# Substitutions in a minibinder against a bacteriophage CI repressor

The target is a bacteriophage CI repressor from Campylobacterales.

Target sequence: MLNMQSVVRRIKDVLIDEYKINVLDKNVAHELGLTATALSSQKSRDLIPYDALAMFCIRRKVSVNWLFFGVGNMEMDYAKKNL

Starting binder: NEEEEEEEEEEEFVEEQLFEALAELNRAIAEIRKNGSEDNKERIKELKALIKVAKVLVDEAGFDDEKKEAYLEALDEIFEELEALQ

Predicted complex (target, then binder):
């Protein structure tokens, strides 16, 4: 199911290698170009920031299908374009 | 790095994202049509969200105007198809 809480959780999985202990919501907000307050509001209202998520997928080479639906692989593998 | 290779890789990556999104949209629509007795409202809403992100990717990819228009037209056609299935 697509909802903003699940999307934030998957973003944390993408970022975990950059943080030694844990990824905080404020770290996700910074990555998306949002304030912590704005991210909290979007999670509670289940509002999907489409522009920010698209840019995140481009920067981090993350599959939109995986980010939205949890299907397939997290990373878009460059080699997969061959078949 | 000294070259334009990063821009080419980014455009190529976005195009792969678009191909995967289009494949998922077409697969899901075919599935919805096979399961005509099921309530598909939530799934259609999710697929519309995928189209919205795909349109942002098209805007950000640096495609020439002709390619950009072709992608946007394909996405609009799929969106209309989803509207008809509701």
């Amino acid at each position: 199911m697509l909802n903003m809480q699940s999307v934030v959780r998957r973003i944390k999985d993408v970022l975990i290698d950059e943080y030694k202990i844990n990824v905080l919501d404020k770290n996700v907000a910074h990555e998306l170009g949002l304030t912590a307050t704005a991210l909290s509001s979007q999670k509670s209202r289940d509002l999907i920031p489409y522009d920010a998520l698209a840019m995140f997928c481009i920067r981090r080479k993350v599959s939109v299908n995986w980010l939205f639906f949890g299907v397939g692989n997290m990373e878009m593998d460059y080699a997969k374009k061959n078949l | 790095n000294e070259e334009e290779e990063e821009e080419e890789e980014e455009e190529e990556f976005v195009e792969e994202q678009l191909f995967e999104a289009l494949a998922e949209l077409n697969r899901a629509i075919a599935e919805i049509r096979k399961n005509g007795s099921e309530d598909n409202k939530e799934r259609i809403k999710e697929l519309k969200a995928l189209i919205k992100v795909a349109k942002v990717l098209v805007d950000e990819a640096g495609f020439d105007d002709e390619k950009k228009e072709a992608y946007l037209e394909a996405l609009d056609e799929i969106f209309e198809e989803l509207e008809a299935l509701q």

All structures and outcomes here are computed predictions, and none has been tested experimentally.

## p.Gln17Phe, p.Glu20Asp, p.Arg43Asn and p.Leu57Ile

On the binder's first helix, Gln17 hydrogen-bonds to the backbone of target Val62 and Val64, and Glu20 rests on target Met76. On its second, Arg43 grazes target Phe69, and Leu57 lies against target Ala54 and Ile58. What happens when all four change?

The mutant is predicted to bind worse, so the starting design remains the current lead. Phe17 touches more of the target but cannot make the backbone hydrogen bonds, a plausible cost. Asp20 gains bonds to target Ser63 and Asn65, while Asn43 loses touch and Ile57 keeps only Ile58.

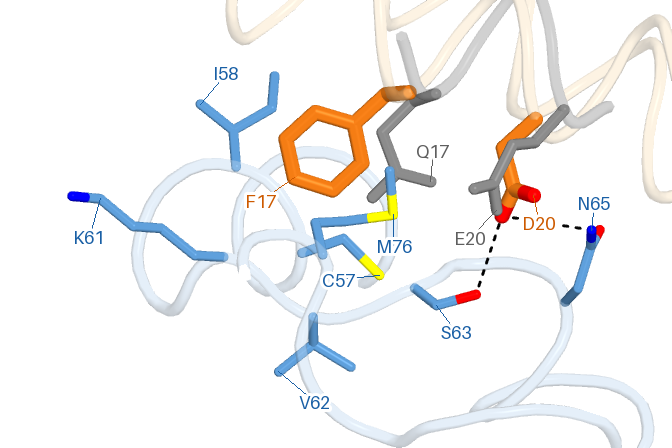
Binder p.Gln17Phe and p.Glu20Asp near target Val62, Ser63, Asn65 and Met76, with old side chains gray, new ones orange and target residues blue. The close-ups each come from a single predicted structure, whose polar contacts are dashed; the text counts only contacts that most of the models share.

## p.Glu60His

Binder Glu60, on the second helix, leans on target Met55. How does histidine fare there?

Predicted affinity rises, and this mutant becomes the current lead. His60 reaches target Ile58 as well as Met55. A largely neutral ring probably suits these nonpolar neighbors better than a carboxylate.

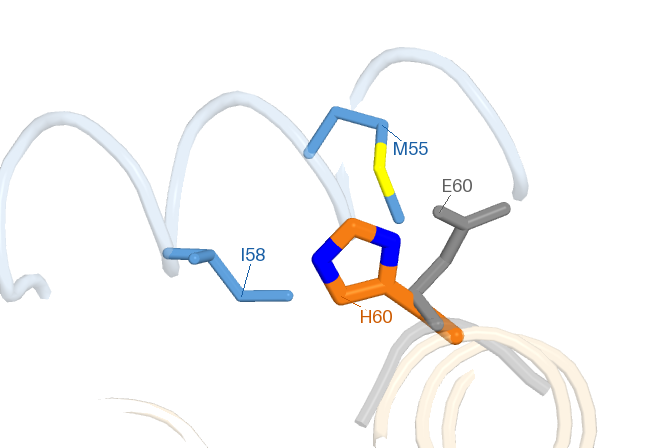
Binder p.Glu60His beside target Met55 and Ile58.

## p.Glu24Tyr and p.Val53Ala

Binder Glu24, on the first helix, touches target Asn65 and Phe69. Val53, on the second, sits among target Tyr50, Ala54, Val64 and Phe68. What comes of enlarging one and shrinking the other?

The pair is predicted to boost binding, and both are kept. Tyr24 adds target Val71 to its contacts, while Ala53 retains only Phe68. The ring may cover a nonpolar patch, or the alanine may let the helix settle; their effects cannot be separated here.

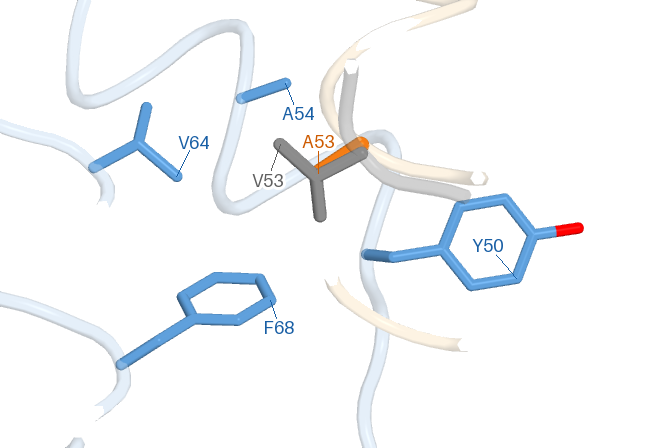
Binder p.Val53Ala with target Tyr50, Ala54, Val64 and Phe68.

## p.Glu10Trp, p.Gln17Glu, p.Tyr24Phe and p.Leu57Asp

Binder Glu10 and Leu57 both touch target Ile58, Gln17 bonds to the target backbone, and Tyr24 covers target Phe69 and Val71. What do two aromatic and two acidic replacements do?

This mutant is predicted to bind far worse and is dropped. The binder sits differently, with none of the four in steady contact. Likely contributors are Glu17, which lacks the amide's hydrogen-bond donor, and Asp57, which brings charge to a nonpolar spot.

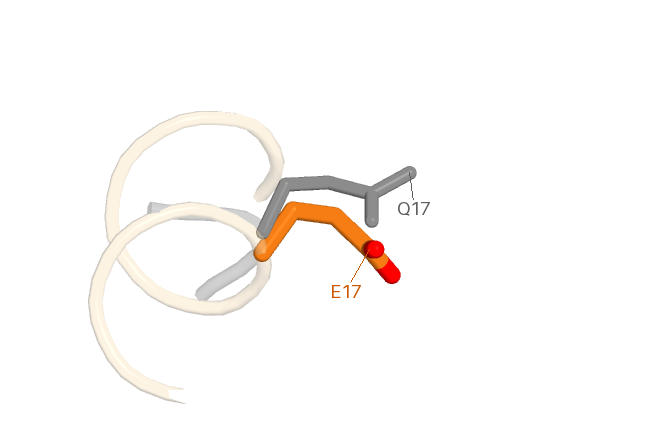
Binder p.Gln17Glu, with the earlier binder overlaid on the mutant's pose and no target residue near enough to draw.

## p.Glu12Asp, p.Glu20Leu, p.Leu50Ala and p.Val56Ala

Binder Glu12 brushes target Tyr78, and Glu20 touches target Met76 while bonding to Asn65 through the backbone. On the second helix, binder Leu50 meets target Val64, Phe68 and Phe69, and Val56 meets target Asp51, Ala54 and Met55. How does this set of replacements compare?

Predicted affinity is about level, so the current lead stands. Asp12 loses contact, Leu20 keeps only Met76, Ala50 keeps only Phe69, and Ala56 shifts to target Tyr50. Gains and losses may be canceling.

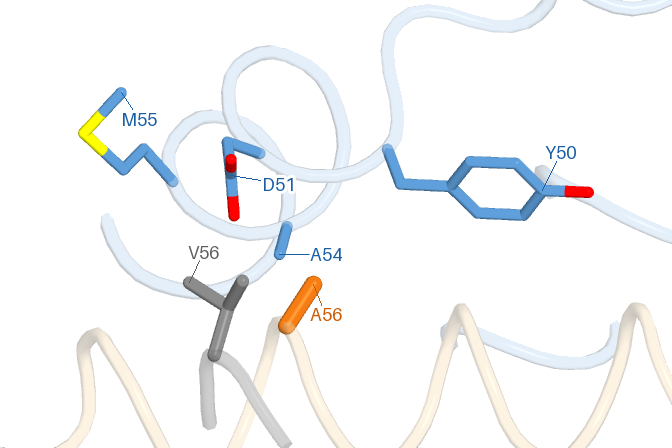
Binder p.Val56Ala with target Tyr50, Asp51, Ala54 and Met55.

## p.Leu57Trp

Binder Leu57 lies against target Ala54 and Ile58. What does tryptophan do in its place?

The substitution is computed to be unfavorable and is discarded. Trp57 keeps both contacts, adds target Val64 and hydrogen-bonds to the Ala54 backbone, which does not explain the result. Its bulk may displace the other helix, since binder Phe13 and Glu16 both lose target Tyr78.

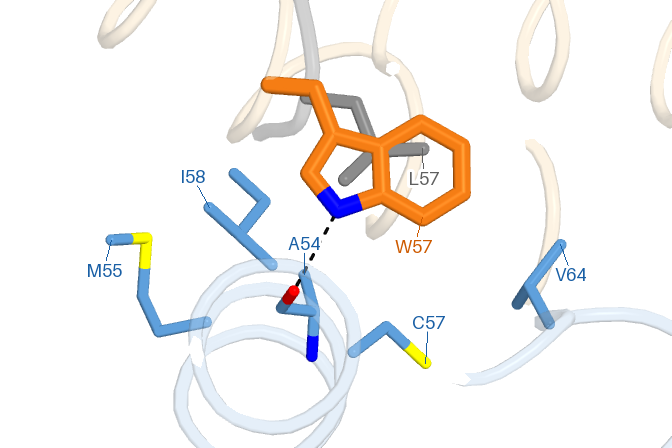
Binder p.Leu57Trp among target Ala54, Ile58 and Val64.

## p.Lys52Phe

Binder Lys52, on the second helix, rests on target Tyr50. How does an aromatic partner compare?

The change is computed to be neutral and is not kept. Phe52 touches the same tyrosine, suggesting that lysine's carbon chain already serves as well as a ring.

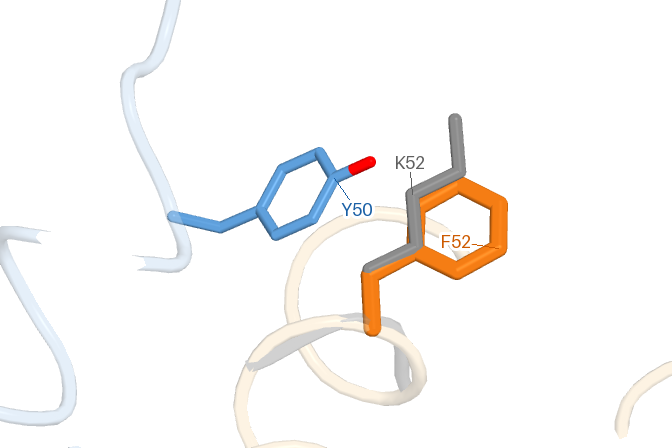
Binder p.Lys52Phe beside target Tyr50.

## p.Glu10Lys, p.Phe13Arg, p.Tyr24Trp and p.Leu57Glu

Binder Phe13, on the first helix, touches target Lys61, Met76 and Tyr78. Binder Glu10 and Leu57 meet target Ile58, and Tyr24 covers target Phe69 and Val71. What follows from three charged replacements and a larger ring?

Predicted affinity falls sharply, and the current lead is unchanged. The pose shifts, leaving all four without steady contacts. Putting charges in place of nonpolar Phe13 and Leu57 is a likely cause, though neither is tested alone.

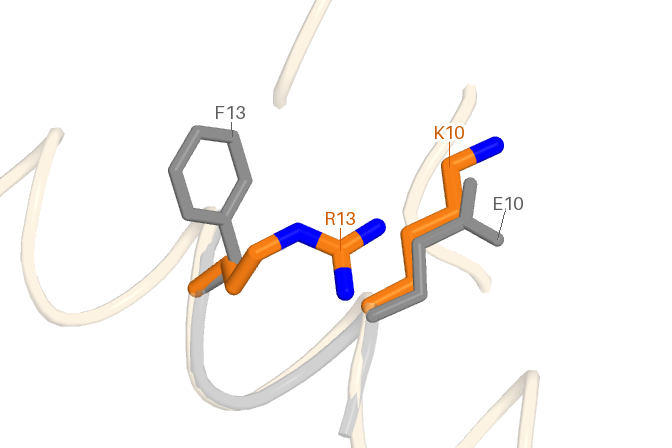
Binder p.Phe13Arg and p.Glu10Lys, with the earlier binder overlaid on the mutant's pose and no target residue near enough to draw.

## p.Glu16Met

Binder Glu16, on the first helix, touches target Met76 and Tyr78. Does its charge matter?

Methionine is predicted to be harmless but no improvement, so Glu16 stays. Met16 keeps Met76 and trades Tyr78 for target Lys81, apparently an even exchange.

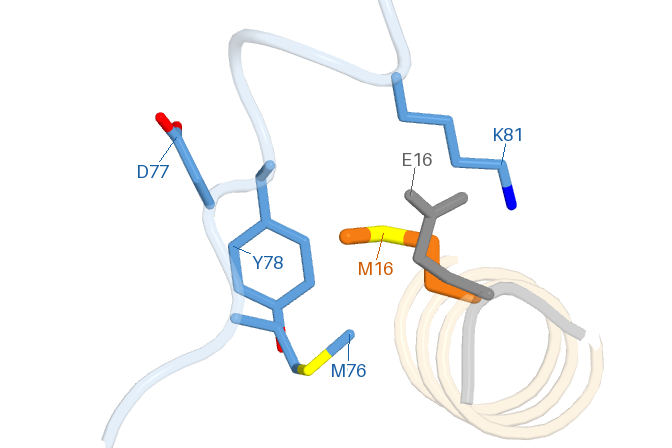
Binder p.Glu16Met near target Met76, Tyr78 and Lys81.

## p.Tyr24Gln

Binder Tyr24 spans target Asn65, Phe69 and Val71. What happens with glutamine instead?

The substitution is predicted to diminish binding and is left behind. Gln24 touches only Phe69, suggesting that the broad ring covers this patch better.

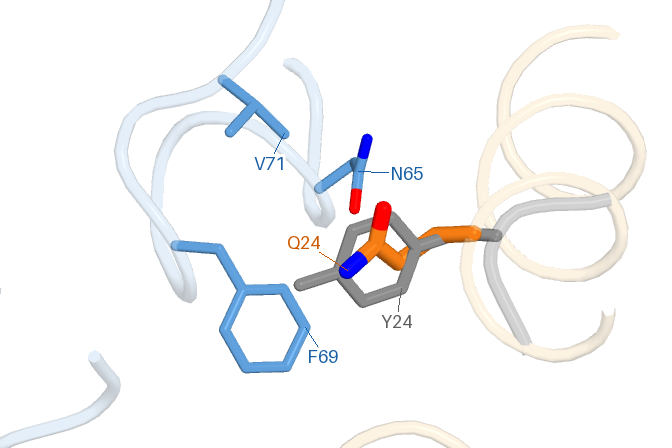
Binder p.Tyr24Gln with target Asn65, Phe69 and Val71.

## p.Lys52Asp and p.Leu57Glu

Binder Lys52 touches target Tyr50, and binder Leu57 touches target Ala54 and Ile58. How do two acids fare?

The mutant is predicted to bind worse and is set aside. The pose changes, and neither acid holds a contact. Every mutant with an acid at binder position 57 has moved, which hints that charge is unwelcome there, although other substitutions always accompany it.

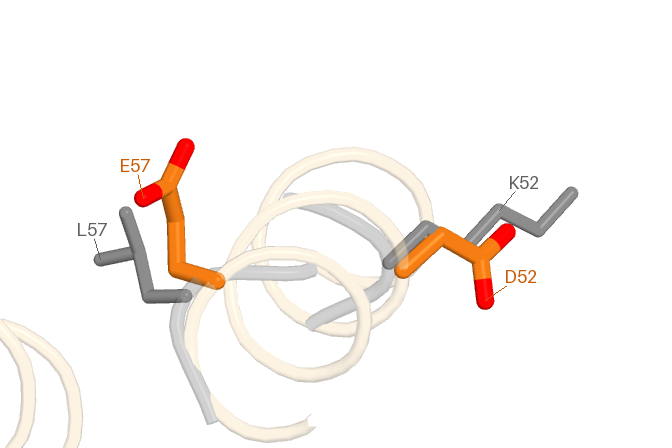
Binder p.Leu57Glu and p.Lys52Asp, with the earlier binder overlaid on the mutant's pose and no target residue near enough to draw.

## p.Gln17Asn

Binder Gln17 hydrogen-bonds to the backbone of target Val62 and Val64 and touches target Ser63 and Met76. What if its side chain is one carbon shorter?

This is predicted to be helpful, and the mutant becomes the current lead. Asn17 makes the same contacts, so they do not explain the gain. Perhaps the shorter amide gives up less flexibility when it binds.

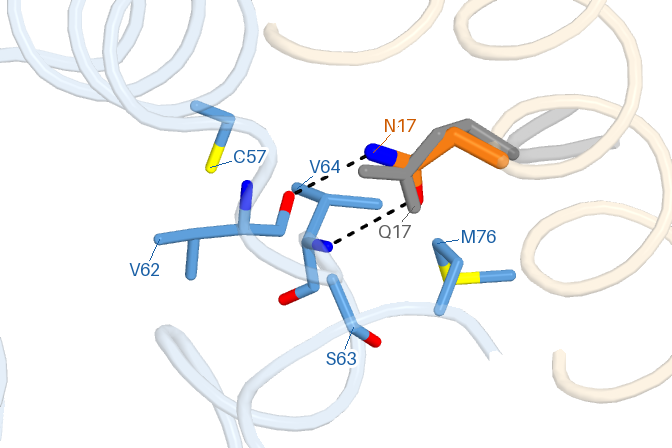
Binder p.Gln17Asn with target Val62, Ser63, Val64 and Met76.

## p.Tyr24Arg

Binder Tyr24 still covers target Asn65, Phe69 and Val71. How does the long side chain of arginine compare?

Predicted affinity falls, so tyrosine stays. Arg24 reaches the same residues, but binder Leu50 loses target Val64 and Phe68. As with glutamine, a flexible polar chain seems a poor stand-in for the ring.

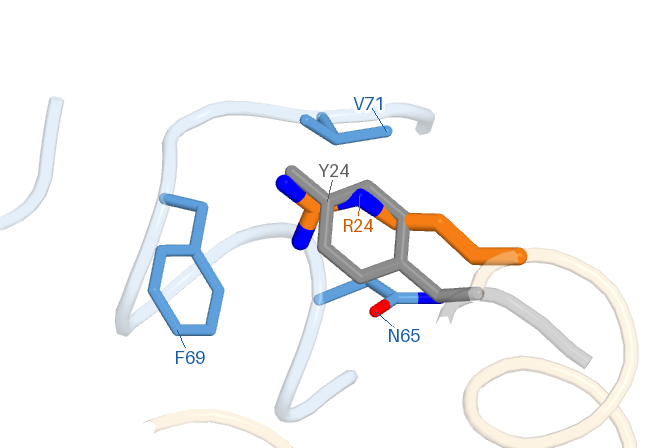
Binder p.Tyr24Arg with target Asn65, Phe69 and Val71.

## p.Glu10Ile, p.Asn17Ser, p.Glu20Arg and p.Leu50Glu

Binder Glu10 grazes target Ile58, Asn17 bonds to the target backbone, Glu20 touches target Asn65 and Met76, and Leu50 meets target Val64, Phe68 and Phe69. What results from replacing all four?

The set is computed to be unfavorable and is not adopted. Ile10 makes no steady contact, and Arg20 keeps its predecessor's contacts. The likelier costs are Ser17, which loses both backbone bonds, and Glu50, which loses Val64 and puts charge against the phenylalanines.

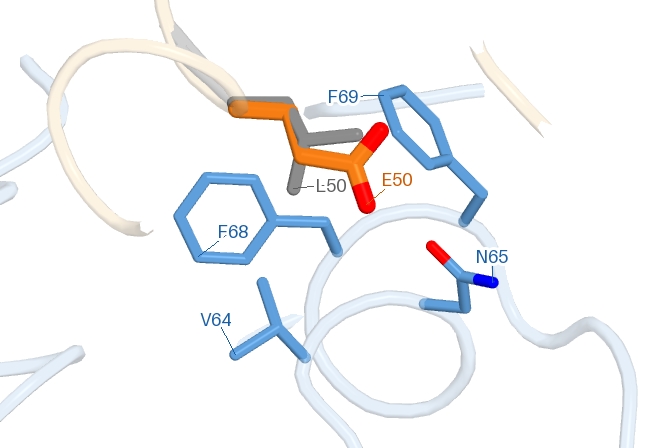
Binder p.Leu50Glu with target Val64, Phe68 and Phe69.

## p.Val56Ala

Binder Val56 touches target Asp51, Ala54 and Met55. What does alanine do here on its own?

The mutant is predicted to bind better and takes over as the current lead. Ala56 touches target Tyr50, binder Leu57 gains target Val64, and binder His60 leaves target Ile58 while forming a hydrogen bond to Asp51. The smaller side chain probably lets the second helix settle more snugly, a benefit its earlier companions may have masked.

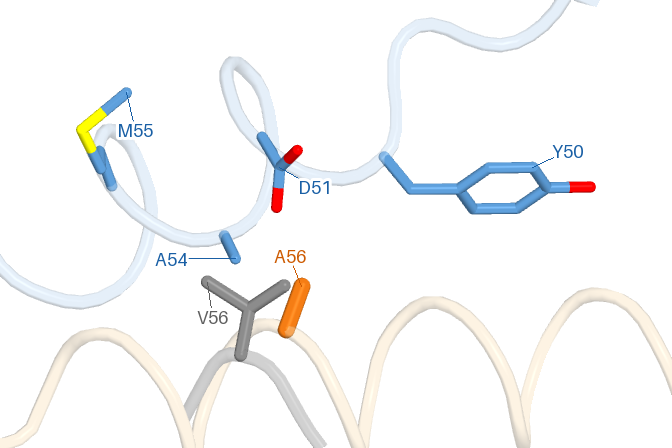
Binder p.Val56Ala beside target Tyr50, Asp51, Ala54 and Met55.

## p.Ala49Ser

Binder Ala49, on the second helix, touches target Tyr50. What difference does a hydroxyl make?

Predicted affinity barely moves, and the current lead keeps alanine. Ser49 hydrogen-bonds to Tyr50, but that bond may merely replace one with water.

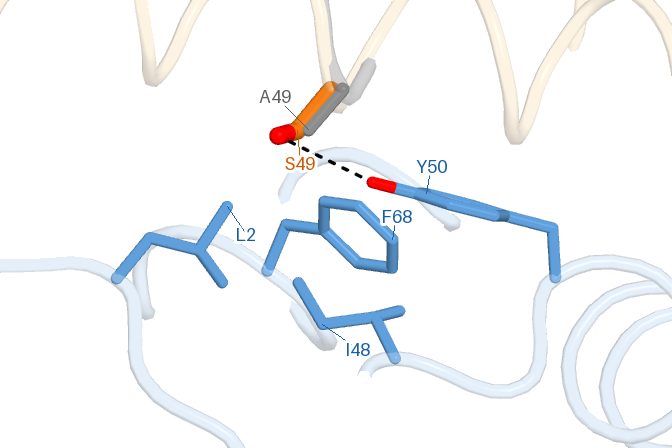
Binder p.Ala49Ser near target Leu2, Tyr50 and Phe68.

## p.Glu9Leu and p.Glu10Ser

Early in the binder's first helix, Glu9 has no steady target contact, and Glu10 skims target Ile58 and Lys61. What does removing both charges do?

The pair is computed to be neutral and is not retained. Leu9 finds no partner and Ser10 only grazes Ile58, so both are probably too peripheral to matter much.

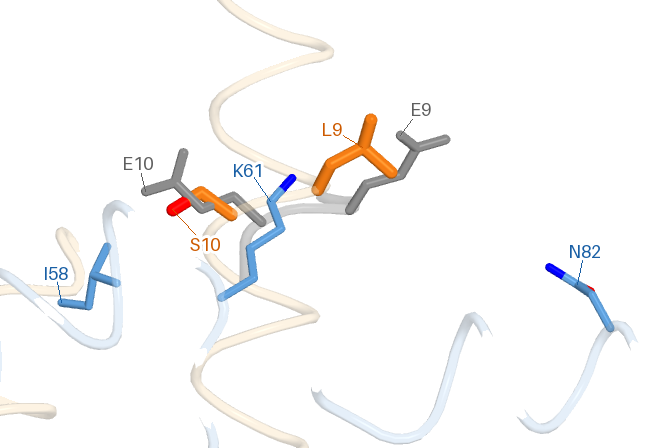
Binder p.Glu10Ser and p.Glu9Leu near target Ile58, Lys61 and Asn82.

## p.Phe13Leu, p.Glu20Asp, p.Glu46Asp and p.Ala49Ser

Binder Phe13 touches target Lys61 and Met76, and Glu20 meets target Asn65 and Met76. On the second helix, binder Glu46 bonds to the backbone of target Leu2 and touches Phe69, while Ala49 rests on target Tyr50. How do four conservative substitutions add up?

Together they are predicted to boost binding, and all are kept. Leu13 and Asp46 preserve the old contacts, Asp20 keeps only the backbone bond to Asn65, and Ser49 bonds to Tyr50. Binder Leu50 regains target Phe68. Shorter side chains may fit more closely, but no single substitution can be credited.

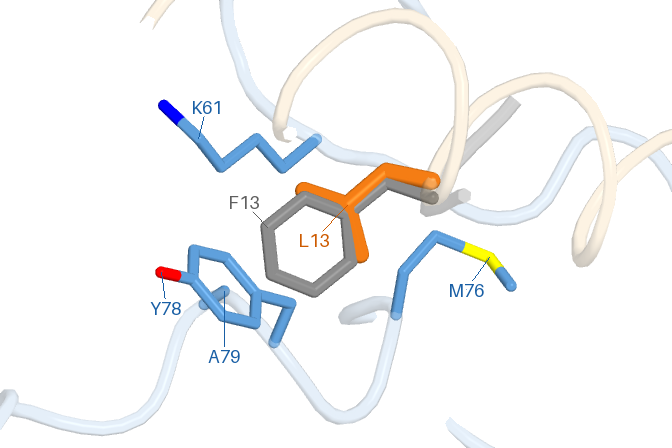
Binder p.Phe13Leu with target Lys61, Met76 and Tyr78.

## The resulting design

This last mutant is the best overall. It is predicted to bind far better than the starting design, with a confidently modelled interface.

Final binder: NEEEEEEEEEEELVEENLFDALAYLNRAIAEIRKNGSEDNKERIKDLKSLIKAAKALVDHAGFDDEKKEAYLEALDEIFEELEALQ

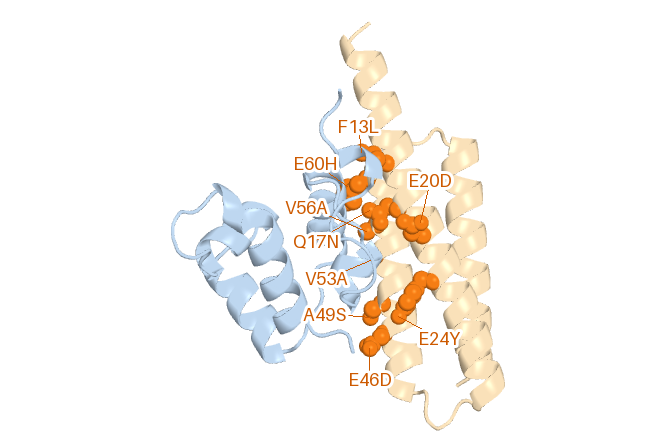
The final complex, with the target pale blue, the binder pale orange and side chains that differ from the start as orange spheres.

## What this target wants

On the binder's first helix, the predictions favor an amide at position 17, with asparagine ahead of glutamine, to bond to the backbone of target Val62 and Val64. They prefer tyrosine to glutamine or arginine at 24, over target Phe69 and Val71. Position 13 appears to suit a nonpolar residue beside target Met76.

On the second helix, they favor leucine at 57 against target Ala54, Ile58 and Val64, alanine at 56, and histidine at 60 near target Asp51 and Met55. The best design also has Leu50 and Ala53 against target Phe68 and an acid at 46 bonding to the backbone of target Leu2, though none is tested alone. Binder positions 9, 10, 16, 49 and 52 tolerate some change.

The predictions argue against tryptophan at binder position 57 and, from combined substitutions only, against charge at 13, 50 or 57 and loss of the amide at 17. Added contacts do not reliably raise predicted affinity, and a smaller side chain sometimes does.